# Editing a minibinder against a tautomerase family protein

The target is a tautomerase family protein from a Solirubrobacterales bacterium.

Target sequence: MPLMELSYQQGAITPEVRDELVETLTTSLLKAEGAPNTEFFRSVTWVLVNERPAELVYAGDRPGAGVVKLDVVTPEGALNDERRARMIEAGTAAIREAFGVADEDLLKVWVLCRDVVDGGWGAGGNVVHYKQLVEIAKAQREEAKAEAGAAA

Starting binder: GSLDMSEEDKRFEALIYSLLFAYDNGNPNAKAELKAIQKNRGNLTPAQRRAFRMMKRVLKRLKNGDDDDDDDLEDDEDDDDALFDDDDDFDDD

Predicted complex (target, then binder):
């Protein structure tokens, strides 16, 4: 049940590249959290795309800075230090490929990871606890293993 | 392989997970709604029934509060019916 916000200058990528990037970010975050790539977990893994006019994107005093920011918000417990490092690496690689970011421009790509304290995540008017998501993920992995064995 | 669910099956799955969170939070309306679904489970599609059974298993594990294997005495469908029974909504036994 994570939230990503991807912020960049309007027109920096095509809608087709945007859609591919969103898919890659979705699967990268599910993998980093250890959550299965199921209909449920995909449906509650959000990417909000924030496009801004270039004249409103500044690095210091210079507009049109061409920066890209990915915000990653997860329930407390979903990412540890190792998982965060993996997500930062995967997110940066995906953004670099989508935007054509050269090595000397990589400092223009930020991936920020934040926790929401357990009990602070509301969905549909209910408090969602990390342990509930863990148990759902366990049950879905068990089901996926059973289905894969039956389909073979 | 079950990623190709119908739109109706996807909507049902979303509903039962919303009810899972509400029930686990102690919402009595969610308990009543889940009980109604249980009573009419014969009308569920195979995908919906699978998702509902999985959700019930998750709720049972959350209610028991651990991953210890102390469920050696549990039965499958009888435990599912007891999960939603209003007479057994408290652990006073």

Every structure and every effect on binding described here comes from computation, not from experiment.

## Helices 1 and 3

Q: Binder Tyr17 lies against target Phe40 and Ile136 and hydrogen-bonds to Gln140, while binder Val58 touches target Glu135 and Ile136. What does Tyr17Phe/Val58Ala do?

A: Predicted affinity is higher, and this mutant becomes the parent sequence, the base for further edits. Both positions keep their packing partners, though the Gln140 bond goes. Binder Ser18 gains a backbone hydrogen bond to target Asn126. This mutant alone cannot show which edit helps.

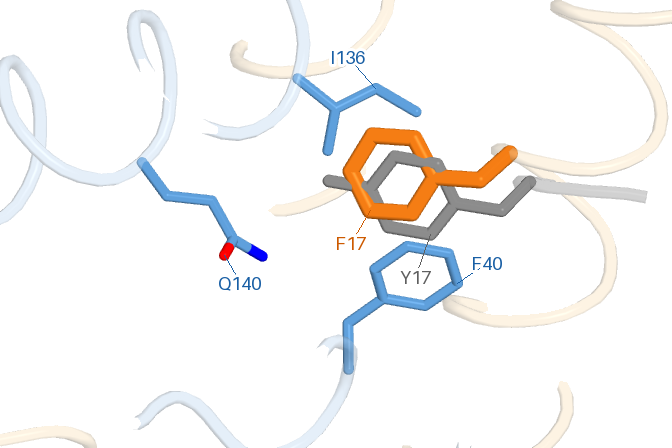
Tyr17Phe, with the old side chain gray, the new one orange, and target Phe40, Ile136 and Gln140 blue. In every panel, a dashed line is a polar contact in that particular model; the text counts only contacts that most of the models share.

Q: Binder Phe21 nestles among target Met1, Asn126, Val128, Gln132, Leu133 and Ile136, and binder Arg53 forms a salt bridge with target Glu143. How does Phe21Leu/Arg53Ile fare?

A: Its predicted affinity is far lower. The binder shifts, its Leu21 reaches only target Asn126, Val128 and Gln132, and the salt bridge disappears. Either loss could be responsible.

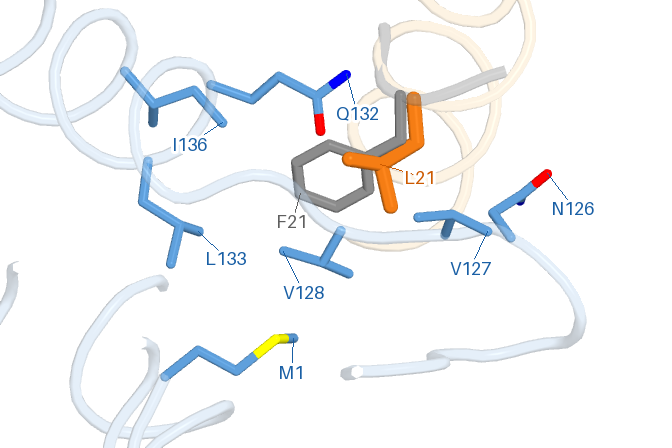
Phe21Leu near target Val128, Gln132, Leu133 and Ile136.

## Along helix 1

Q: Binder Glu13 rests on target Phe40. What happens when Glu13Lys reverses its charge?

A: Predicted affinity is much lower. The lysine pairs with target Glu143, which loses its bridge to binder Arg53. A negative charge may better suit a position so near the binder's arginines.

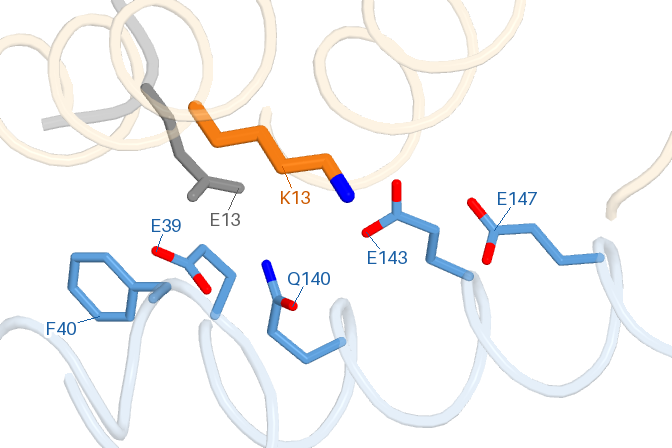
Glu13Lys near target Phe40, Glu143 and Glu147.

Q: Binder Ala14 has no steady target contact. What comes of Ala14Arg?

A: The result is lower predicted affinity. Arginine only grazes target Glu39 and Ser43, while hydrogen bonds to target Asn126 and Gln132 are lost. Its bulk may unsettle the helix.

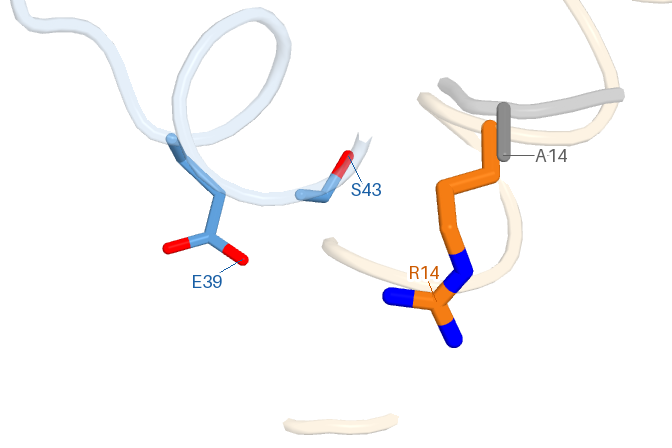
Ala14Arg beside target Glu39 and Ser43.

Q: Binder Leu20 packs against target Gln132 and Ile136. How does Leu20Arg compare?

A: Predicted affinity falls far lower. The binder cannot be placed reliably, so its new contacts are unknown. A long, charged side chain probably fits poorly beside the target's nonpolar Ile136.

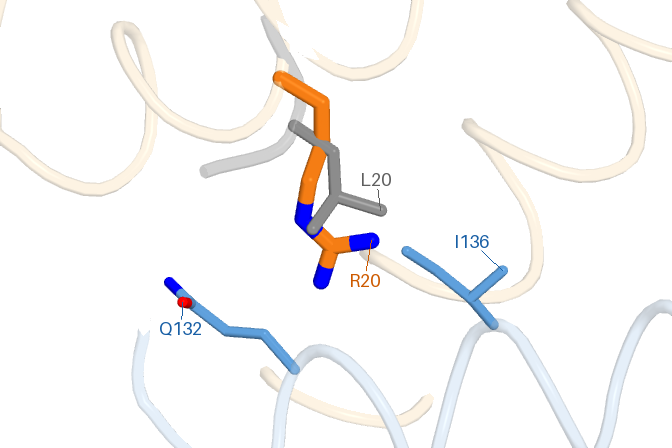
Leu20Arg with target Gln132 and Ile136.

Q: Binder Phe21 covers the patch around target Val128, and binder Leu62 touches target Lys131, Gln132 and Glu135. What about Phe21Val/Leu62Asp?

A: This mutant has far lower predicted affinity. The binder moves, valine keeps only target Val128 and Gln132, and aspartate makes no lasting contact. Lost packing at either site, or repulsion from target Glu135, could contribute.

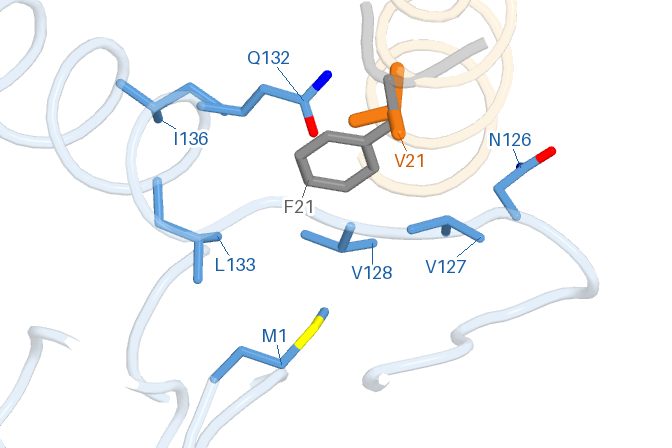
Phe21Val near target Val128, Gln132, Leu133 and Ile136.

Q: Phe21Ile/Ala82Lys replaces the same binder ring along with Ala82, which sits in helix 4 without a target partner. What follows?

A: Predicted affinity is about the same, and the parent sequence stays. Isoleucine touches just target Val128 and Gln132, as valine did. The ring therefore seems dispensable, which casts suspicion on the earlier Arg53Ile and Leu62Asp without isolating them.

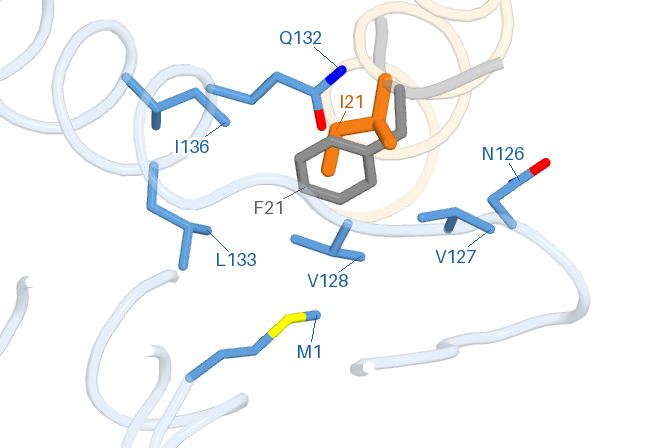
Phe21Ile near target Val128, Gln132, Leu133 and Ile136.

Q: Binder Glu13 touches target Phe40, whereas binder loop residue Asp67 has no steady contact. What is the effect of Glu13Thr/Asp67Gln?

A: Predicted affinity is far lower. Threonine still meets target Phe40 and glutamine remains free, but binder Leu20 and Met54 lose some packing. Both replacements of Glu13 remove its negative charge, a possible common cause, although Asp67Gln may contribute here.

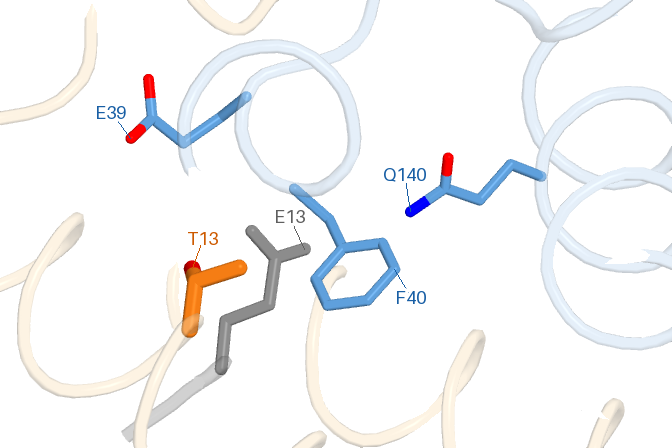
Glu13Thr with target Glu39, Phe40 and Gln140.

Q: Binder Leu20 meets target Gln132 and Ile136, and binder Leu73 lies in a loop without a target partner. How does Leu20Phe/Leu73Ile do?

A: Much lower predicted affinity results. Phenylalanine keeps the same partners and isoleucine reaches target Glu142, but the binder shifts and loses hydrogen bonds to target Asn126 and Gln132. The ring may be too large, though the edits are not separated.

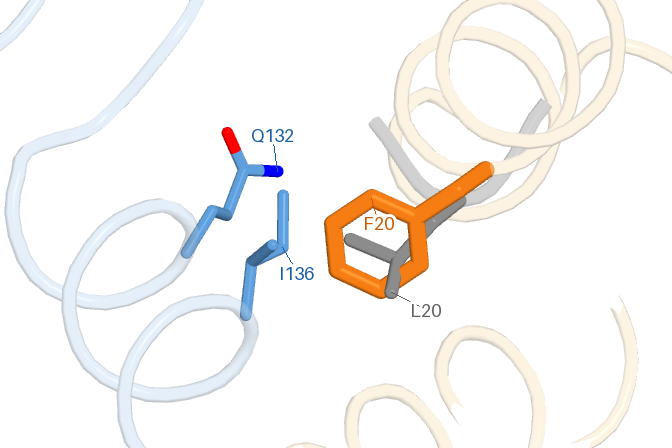
Leu20Phe beside target Gln132 and Ile136.

## The acidic loop and the polar contacts of helix 1

Q: Binder loop residue Asp69 does not engage the target. Does Asp69Pro matter?

A: Predicted affinity is essentially unchanged, and the edit is not kept. Proline makes no steady contact either, suggesting that this spot has little bearing on the interface.

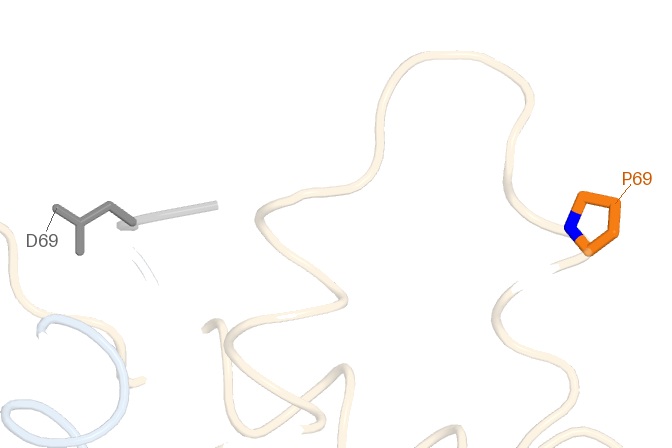
Asp69Pro, with the old binder overlaid on the new pose and no target residue near enough to draw.

Q: Binder Phe17 sits against target Phe40 and Ile136. What if Phe17Tyr restores the hydroxyl?

A: Predicted affinity stays level, so phenylalanine remains. Tyrosine regains the hydrogen bond to target Gln140 with no net benefit. Since either ring serves, Val58Ala probably supplied the earlier gain, perhaps by letting helix 3 settle more comfortably.

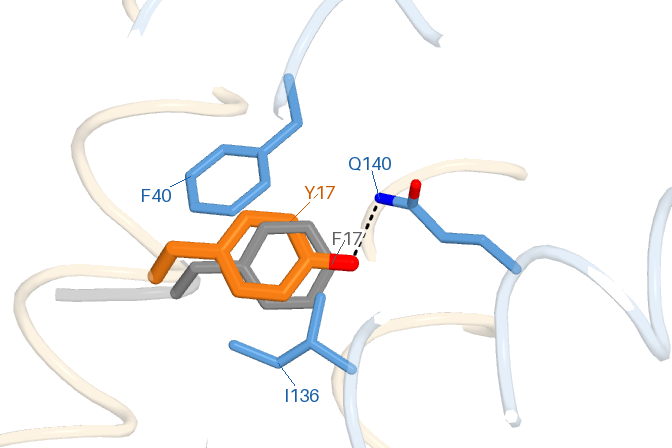
Phe17Tyr with target Phe40, Ile136 and Gln140.

Q: Binder Ala22 brushes target Asn126, and binder Asp24 hydrogen-bonds to target Gln132. What does Ala22Asn/Asp24Glu bring?

A: It brings far lower predicted affinity. Asparagine bonds to target Asn126, but glutamate merely leans on Gln132. Binder Ser18 loses its backbone bond and Leu20 its packing, so the longer side chains may hold the helix away.

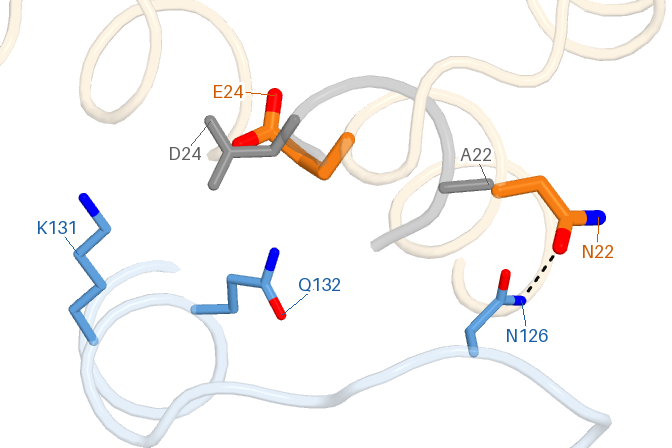
Ala22Asn/Asp24Glu near target Asn126, Lys131 and Gln132.

Q: What happens when Ala22Gln alone alters that light contact with target Asn126?

A: Predicted affinity is lower. Glutamine lies against target Asn126, which loses its contacts with binder Ser18 and Phe21. Crowding at position 22 would fit both mutants.

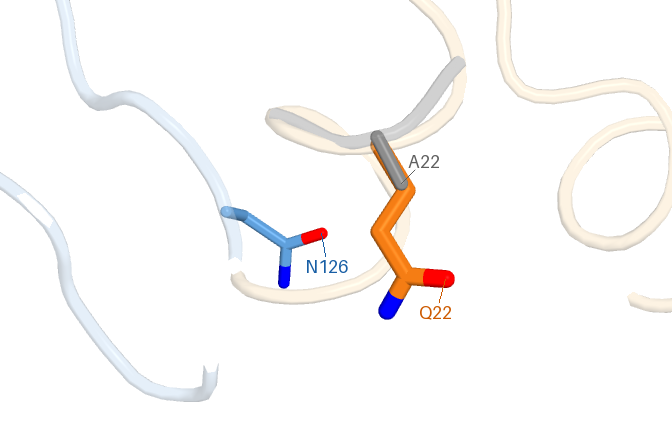
Ala22Gln beside target Asn126.

## Helix 3 and the interface rim

Q: Binder Met54 packs against target Ala139, Gln140 and Glu143. How does Met54Ile fare?

A: Predicted affinity is higher, and this mutant becomes the parent sequence. Isoleucine touches the same residues, so the contacts do not explain the gain. A less flexible hydrophobic side chain may suit the space better.

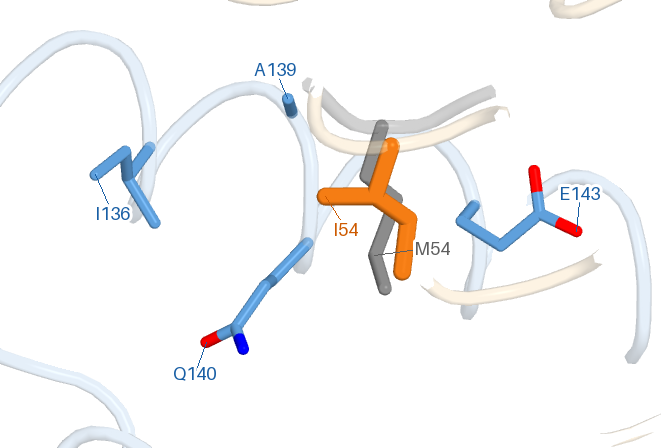
Met54Ile with target Ile136, Ala139, Gln140 and Glu143.

Q: Binder loop residues Asp66 and Asp93 both lack steady target contacts. What does Asp66Gly/Asp93Gln change?

A: Predicted affinity hardly moves, and neither edit is kept. Glycine just skims target Glu135 and glutamine stays free, so these two charges appear unimportant.

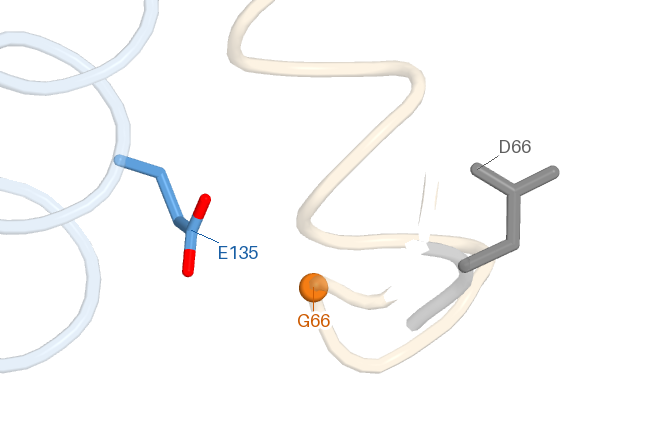
Asp66Gly near target Glu135, with the old binder overlaid on the new pose.

Q: Binder Ser18 makes a backbone hydrogen bond to target Asn126, while binder Asp93 has no partner. What about Ser18Met/Asp93Gln?

A: Predicted affinity is similar, leaving the parent sequence in place. The binder shifts, and methionine lies along target Ala123, Gly124 and Asn126. The added packing may simply offset the lost bond.

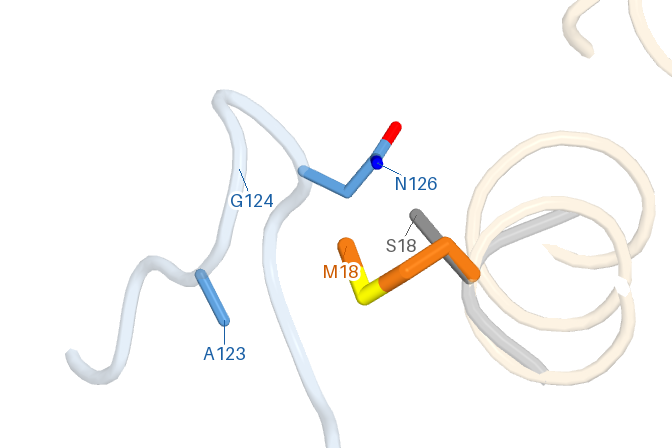
Ser18Met with target Ala123, Gly124 and Asn126.

Q: Binder Ala82 makes no steady target contact. What does Ala82Lys do by itself?

A: Predicted affinity is about the same, and the edit is dropped. Lysine finds no partner either, making it unlikely that it masked a penalty from Phe21Ile earlier.

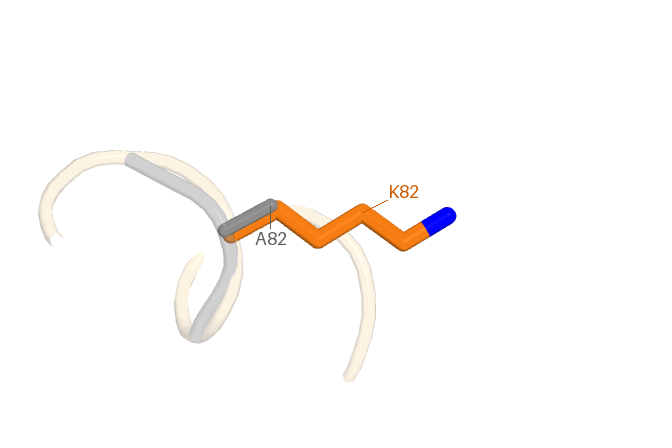
Ala82Lys, with no target residue near enough to draw.

Q: Binder Asp24 both touches and hydrogen-bonds to target Gln132. How does Asp24Ser compare?

A: Its predicted affinity is lower. Serine scarcely reaches target Gln132, and binder Ser18 and Asn25 lose hydrogen bonds too. Together with the glutamate mutant, this suggests that aspartate has the reach this site favors.

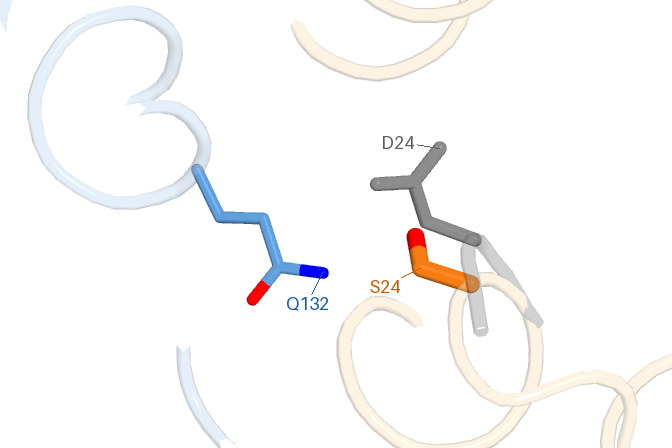
Asp24Ser beside target Gln132.

## The whole interface

The best design carries Tyr17Phe/Met54Ile/Val58Ala. Its predicted affinity is far higher than the starting binder's, and its interface is modelled with confidence.

Final binder: GSLDMSEEDKRFEALIFSLLFAYDNGNPNAKAELKAIQKNRGNLTPAQRRAFRIMKRALKRLKNGDDDDDDDLEDDEDDDDALFDDDDDFDDD

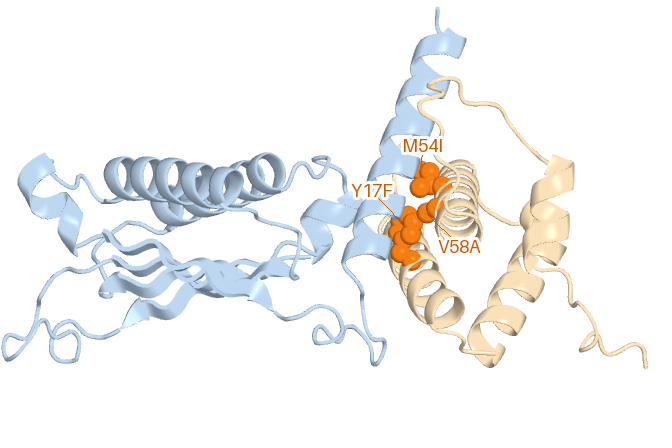
The final complex, with the target pale blue, the binder pale orange, and side chains changed from the start as orange spheres.

The predictions favor a hydrophobic face on helix 1 against target Phe40, Val128 and Ile136: either aromatic residue tested at binder position 17, leucine at 20, and phenylalanine or isoleucine at 21. On helix 3 they favor isoleucine at 54, a small alanine at 58 and probably leucine at 62.

Around this core, they favor keeping binder Glu13 and the hydrogen bond from binder Asp24 to target Gln132. Binder Arg50, Arg53, Arg57 and Arg61 pair with the acidic strip of target Glu142, Glu143 and Glu147, though none was edited alone.

They argue against long side chains at binder positions 14 and 22, positive charge at 13 or 20, and a different reach at 24. Edits confined to the acidic tail offer no predicted gain, and a new salt bridge or hydrogen bond need not help when existing contacts are lost along with it.